# A minibinder against the helical face of a Rhizobiaceae carrier domain

The binder covered a mostly helical surface on a carrier domain-containing protein from Rhizobiaceae, where exposed hydrophobic side chains lay among acidic ones beside a loop. All structures and binding outcomes described here were computational predictions, not measurements.

Target sequence: MTANAACTLEQVQNTVAKTINKPLEEVKTSSSLGELGADDLDRIEIVMAVEKDCDASIPDDLQEKFVTVKDLHEAANKKSN

Starting minibinder: NPIADYILSSLESLQKSKAKNRWEIAENLRIIVRYSRQLSASDLEEVKEQQVKLIEAKEIKSLANKLLLKLLEKAIEKQKAAEASGENQ

Backbone model:
């Protein structure tokens, strides 16, 4: 199956940066959504955008404040049960 | 209340759809949260109940819906508090 180009770690970084209107350099893969200053709605928009871009379902067992960009990418590429 | 009517109509349409409509269902919940200040606590509890039933019927376990439901619960408590304080006399 061909990998989805929008679902690379770099593309998730771009999606997060775009969603919260921050420069890409402020959105490190190790950055948590809380550290990025994402409010409750920002976090939701980020998750929804990543799910849409990756055609995935990010599972509800993650801690949303502490989830990182890397965690989102990993969850989006892992098959959901 | 026209907002509540819109939301309930959207829920009915999504329930009838054969598709999972993950994105549309999460979007509907976001709209409920966004306009929550314009709904009574009772209306919010009703739309929340229908939204949860829809998520369960479609077997959706997504972080987006979890986060939105947390915000909706906070919004319901805020509306209950406003109503209990007598702000609407």
């Amino acid at each position: 199956m061909t990998a989805n180009a929008a679902c690379t770690l770099e593309q998730v970084q771009n999606t997060v940066a775009k969603t919260i209107n921050k420069p890409l350099e402020e959105v490190k893969t190790s950055s948590s959504l809380g550290e990025l200053g994402a409010d409750d709605l920002d976090r939701i928009e980020i998750v929804m955008a990543v799910e849409k871009d990756c055609d995935a379902s990010i599972p509800d067992d993650l801690q949303e404040k502490f989830v990182t960009v890397k965690d989102l990418h990993e969850a989006a590429n892992k098959k959901s049960n | 209340n026209p907002i509540a009517d819109y939301i309930l109509s959207s829920l009915e349409s999504l329930q009838k759809s054969k598709a999972k409509n993950r994105w549309e269902i999460a979007e509907n919940l976001r709209i409920i949260v966004r306009y929550s200040r314009q709904l009574s606590a009772s209306d919010l509890e009703e739309v929340k109940e229908q939204q949860v039933k829809l998520i369960e019927a479609k077997e959706i376990k997504s972080l987006a819906n979890k986060l939105l439901l947390k915000l909706l619960e906070k919004a319901i408590e805020k509306q209950k508090a406003a109503e209990a304080s007598g702000e609407n006399q």

Each trial modified the template, the best design up to that point, and was compared with it. Target residues are labelled as such, and all others belong to the binder.

## Helix 4 and the preceding loop

Trial 1 combined K61I and L67Q. Loop residue K61 had grazed target I58, P59 and D60, while L67 in helix 4 rested on target I44. The variant scored below the template. It could not be placed reliably on the target, but polar glutamine may have been a poor partner for the isoleucine.

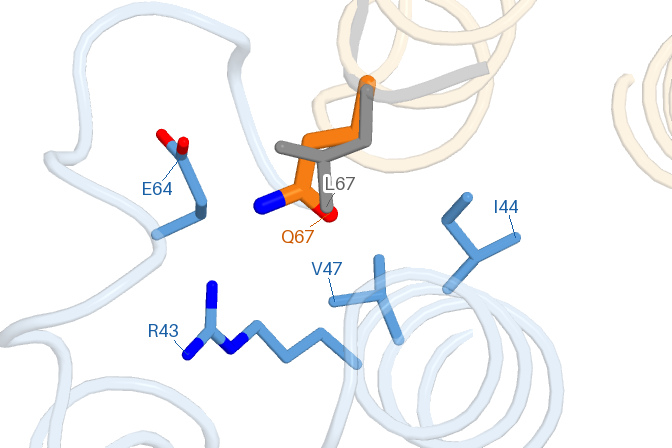
L67Q laid onto the template's pose near target R43, I44, V47 and E64, with the old side chain gray, the new one orange and target residues blue. Only one of the repeated predictions is pictured each time, with dashes for its possible hydrogen bonds; the text follows the consensus of the predictions, so the two can differ.

Trial 2 changed the same positions with K61Q and L67V, adding K70M at a helix 4 site without stable target contact. The set was computed to be strongly unfavorable. No dependable binding geometry emerged, though valine may have been too short to cover target I44.

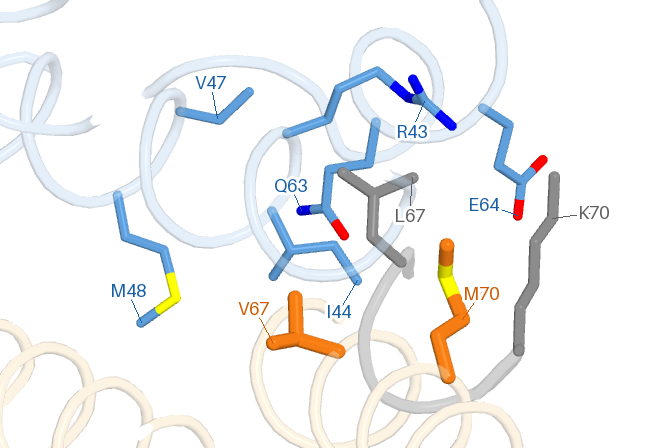
L67V and K70M near target I44, V47, M48 and Q63.

## The hydrophobic patch and its charged border

In trial 3, W23F replaced a helix 2 tryptophan that skimmed target M48, and D43F a non-contacting aspartate in helix 3. The pair came out ahead in the prediction and was carried forward. F23 lay against target E51 and K52, R22 gained a hydrogen bond to the backbone of target A56, and F43 made no lasting contact. The smaller ring at 23 perhaps fitted this border better, although neither substitution was tested alone.

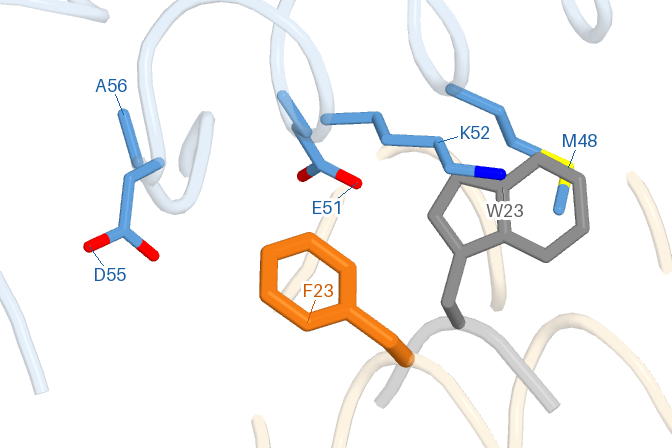
W23F near target M48, E51 and K52.

Trial 4 paired E27K in helix 2 with L71A in helix 4. E27 had only brushed target M48, whereas L71 covered target D40, L41 and I44. The variant scored far below the template. Its placement was uncertain, but trimming the leucine plausibly removed useful hydrophobic burial.

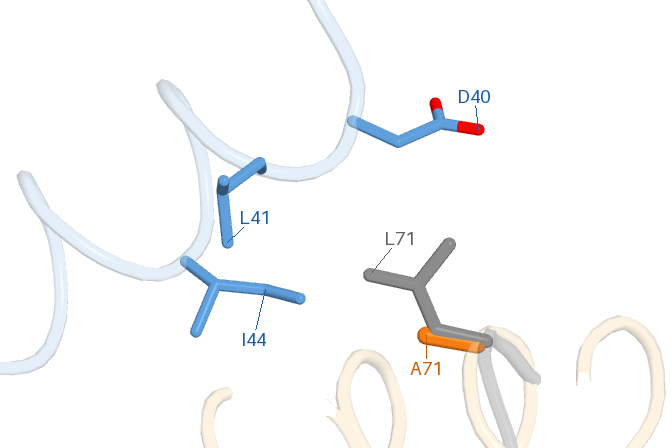
L71A laid onto the template's pose near target D40, L41 and I44.

Trial 5 introduced I32T and Q51N, neither at a contact site, together with A64R in helix 4, where alanine lightly touched target V47, M48 and E51. These substitutions were expected to help, and all entered the template. R64 stretched across target I44 and M48, formed a salt bridge with target E51 and hydrogen-bonded to target Q63. The binder also shifted, bringing V33 and R34 of helix 2 onto target L41 and pairing R34 with target D42. In exchange, F23 left target E51, and the hydrogen bonds from R22 to target A56 and from K61 to target D60 disappeared. Arginine probably suited the site because its aliphatic stem could cover hydrophobic surface while its charged tip reached an acid.

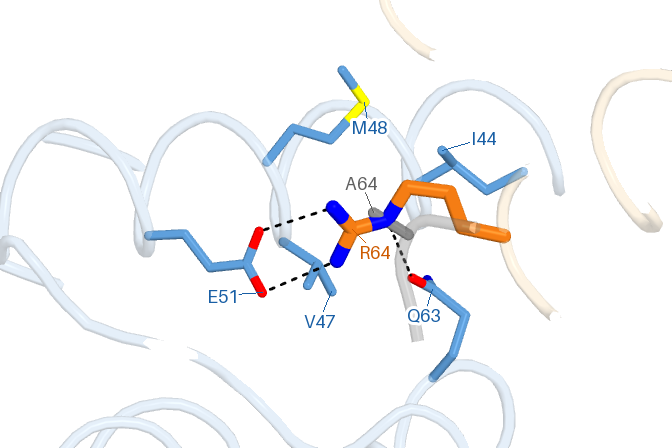
A64R among target I44, V47, M48, E51 and Q63.

## The periphery and the target's acidic loop

Trial 6 made E59G in the loop and K70S in helix 4, where neither residue had engaged the target consistently. The variant scored above the template and replaced it. The new residues also stayed clear, but target D60 gained a salt bridge with R22, a hydrogen bond with S62 and a backbone hydrogen bond with R64, while L67 left target E64. Glycine may have let the loop settle closer to the aspartate.

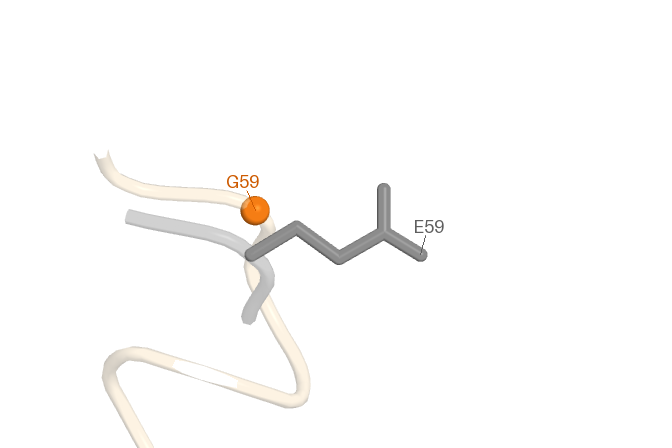
E59G, with no target residue close enough to draw.

Trial 7 placed P2A, E56K and K66R at non-contacting sites in helices 1, 3 and 4. Predicted binding was essentially unchanged, and the template was retained. None of the replacements engaged the target, which probably explained the indifference.

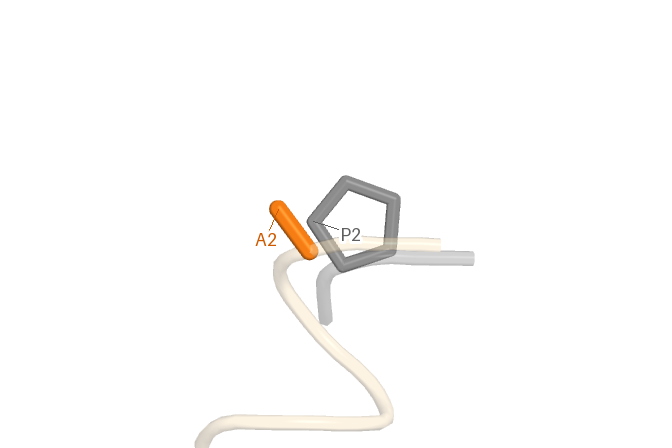
P2A, with no target residue nearby.

Trial 8 combined V33I, at a contact with target L41, with E46S and E56K, both off the interface in helix 3. The variant scored about level with the template and was not adopted. I33 still met target L41, suggesting room for either branched side chain, although R30 lost contact with target M48 and L67 with target Q63.

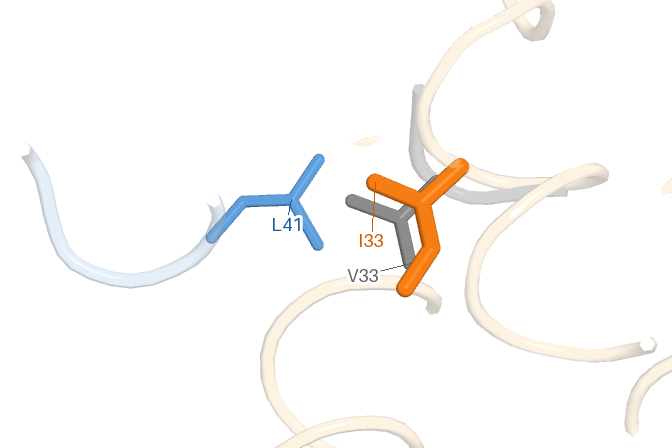
V33I beside target L41.

In trial 9, L63K and L71E put charges on helix 4. L63 had lain against target D60 and D61, and L71 against target D40 and L41. The pair came out far behind in the prediction. K63 preserved the packing and backbone hydrogen bond with target D60, but E71 sat close to the like charge of target D40, and L67 left target Q63. Repulsion and lost hydrophobic cover at 71 were likely contributors, the latter consistent with trial 4.

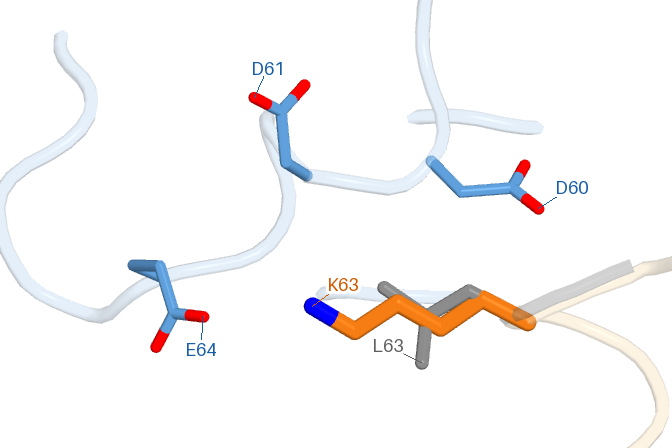
L63K near target D60, D61 and E64.

Trial 10 joined L8S and E46S, both outside the interface, to R22A, which replaced the helix 2 arginine paired with target D60. The combination was computed to be favorable and became the template. None of the new residues held a target contact, R64 lost a salt bridge with target D60, and R30 left target M48. These contact changes did not explain the gain.

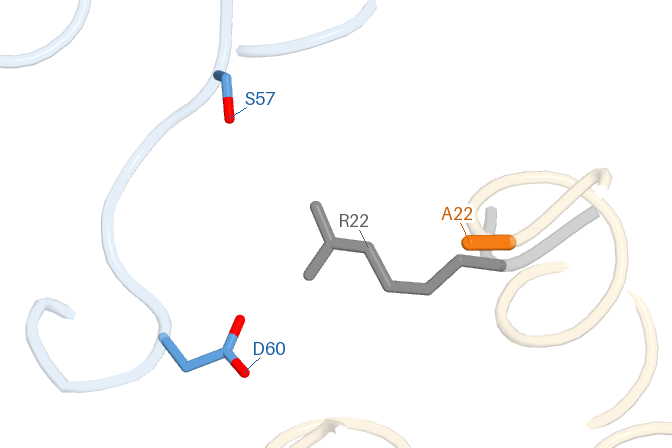
R22A near target S57 and D60.

## The arginines facing the target helix

Trial 11 combined S13A, at a non-contacting site in helix 1, with R64A. R64 had covered target I44 and M48, paired with target E51 and made a backbone hydrogen bond to target D60. The substitutions were expected to hurt severely. No reliable complex was modelled, probably because alanine could supply neither the reach nor the charge of arginine.

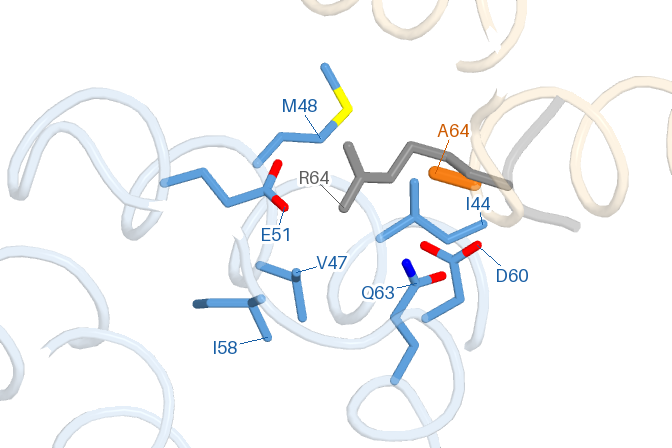
R64A near target I44, M48, E51 and D60.

Trial 12 tested R30L and L67Y. R30 in helix 2 had formed a salt bridge with target E45, and L67 had rested on target Q63. The variant scored far below the template. L30 lay against target L41, I44 and E45, while Y67 touched target I44 and hydrogen-bonded to target D40. F23 and E27 also engaged target K52. The added contacts apparently could not offset losing the charge pair at 30, accommodating a bulky ring at 67, or both.

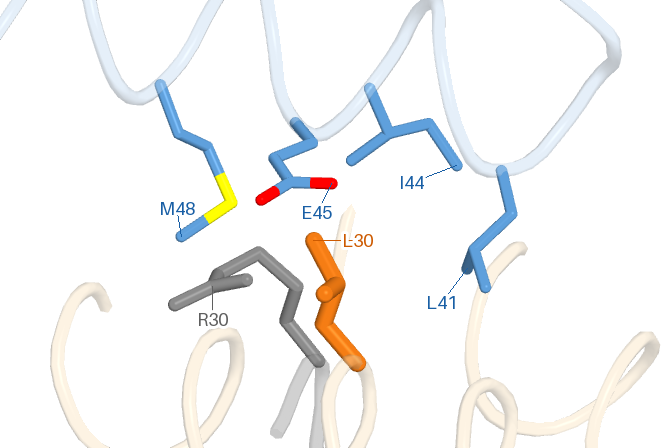
R30L near target L41, I44, E45 and M48.

Trial 13 made L63M, beside target D60, and R64M, where arginine spanned the hydrophobic patch to reach target E51. The result was computed to be highly unfavorable. M63 kept the leucine's contacts, and M64 covered target I44, V47 and M48 without the salt bridge or backbone hydrogen bond. Hydrophobic packing alone therefore seemed insufficient at 64.

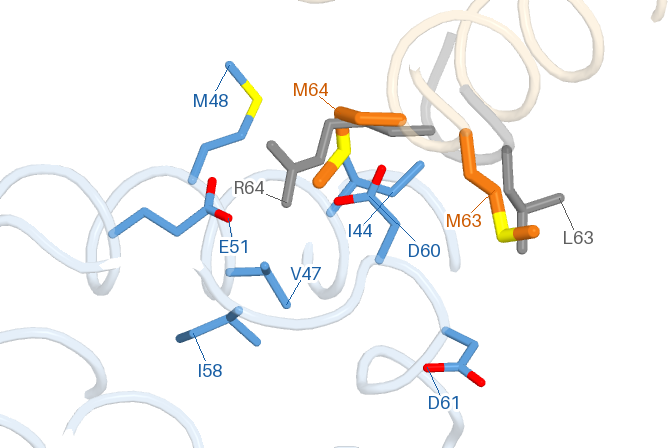
R64M and L63M near target I44, V47, M48, E51 and D60.

In trial 14, R64K at the same central site accompanied R34N, which replaced an arginine touching target L41 and paired with target D42 and E45. This design came out far behind in the prediction, with no trustworthy placement. Lysine retained the charge but lacked arginine's broad hydrogen-bonding group, and asparagine could form no salt bridges, so either might have been responsible.

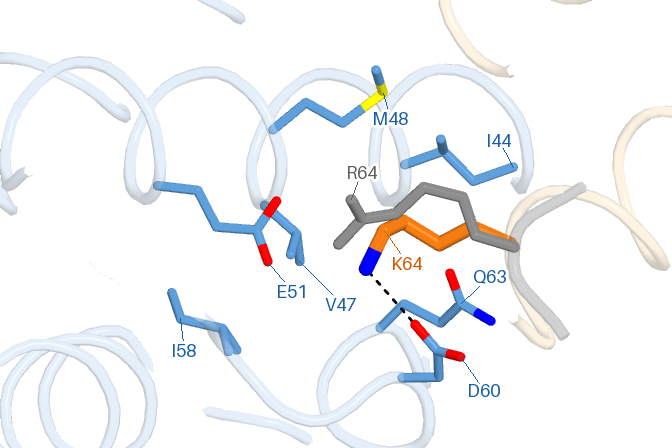
R64K near target I44, M48, E51 and D60.

Trial 15 paired V33Y, over target L41, with R64P, over target I44 and M48. Together they were expected to hurt greatly. Y33 stayed on target L41, and P64 met target V47, M48 and E51 without a salt bridge. E27, K61 and L63 gained contacts, but R34 lost its hold on target L41, D42 and E45. The missing charge pairs probably mattered, and proline may also have strained helix 4.

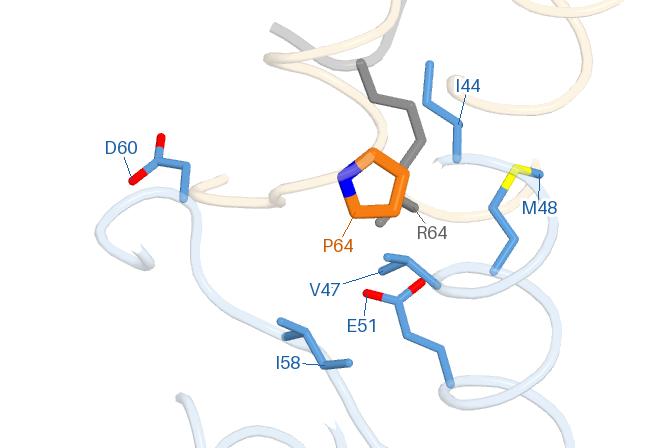
R64P near target V47, M48 and E51.

Trial 16 introduced L63S and R64Q, replacing the leucine on target D60 and the arginine paired with target E51. The variant scored far below the template. S63 maintained the contacts with target D60, whereas Q64 only grazed the surface, suggesting that a shorter, neutral side chain could not stand in for arginine.

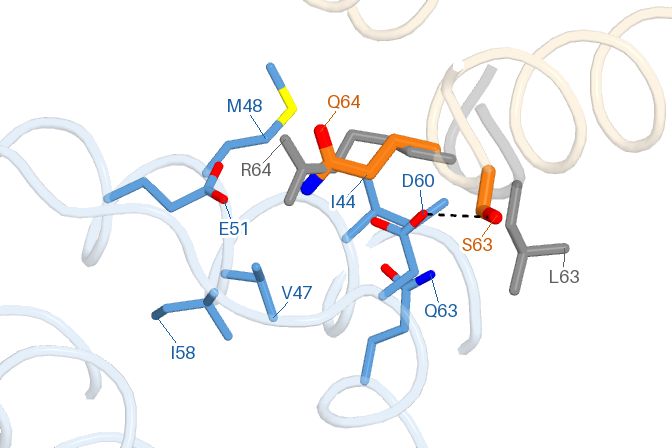
R64Q and L63S near target V47, M48, E51, D60 and Q63.

## The interface as a whole

The best design came from trial 10 and was far ahead of the starting minibinder in predicted binding. It carried L8S, R22A, W23F, I32T, D43F, E46S, Q51N, E59G, A64R and K70S, and its interface was modelled with confidence.

Final sequence: NPIADYISSSLESLQKSKAKNAFEIAENLRITVRYSRQLSASFLESVKEQNVKLIEAKGIKSLRNKLLLSLLEKAIEKQKAAEASGENQ

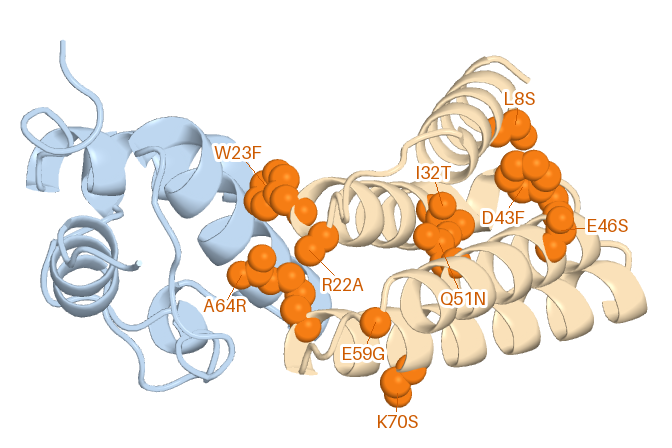
The final complex, with the target pale blue, the binder pale orange and side chains that differ from the start as orange spheres.

The predictions favored a binder whose helices 2 and 4 covered the hydrophobic patch while offering arginines to the surrounding acids. The evidence was strongest for R64, which combined packing on target I44 and M48 with a salt bridge to target E51. Every variant replacing it fell far behind, although each carried a second substitution. R30 and R34 supplied positive charge opposite target E45, with R34 also reaching target D42.

The favored nonpolar contacts placed F23 and A26 on target M48, valine or isoleucine at 33 and leucine at 71 on target L41, and L68 on target I44. Along the target loop, L67 met target Q63, and position 63 kept its backbone hydrogen bond to target D60 with every side chain tried. Within the limits of combined substitutions, the predictions argued against removing the three interface arginines, replacing L67 with a polar, shorter or aromatic residue, and putting a small or acidic side chain at 71.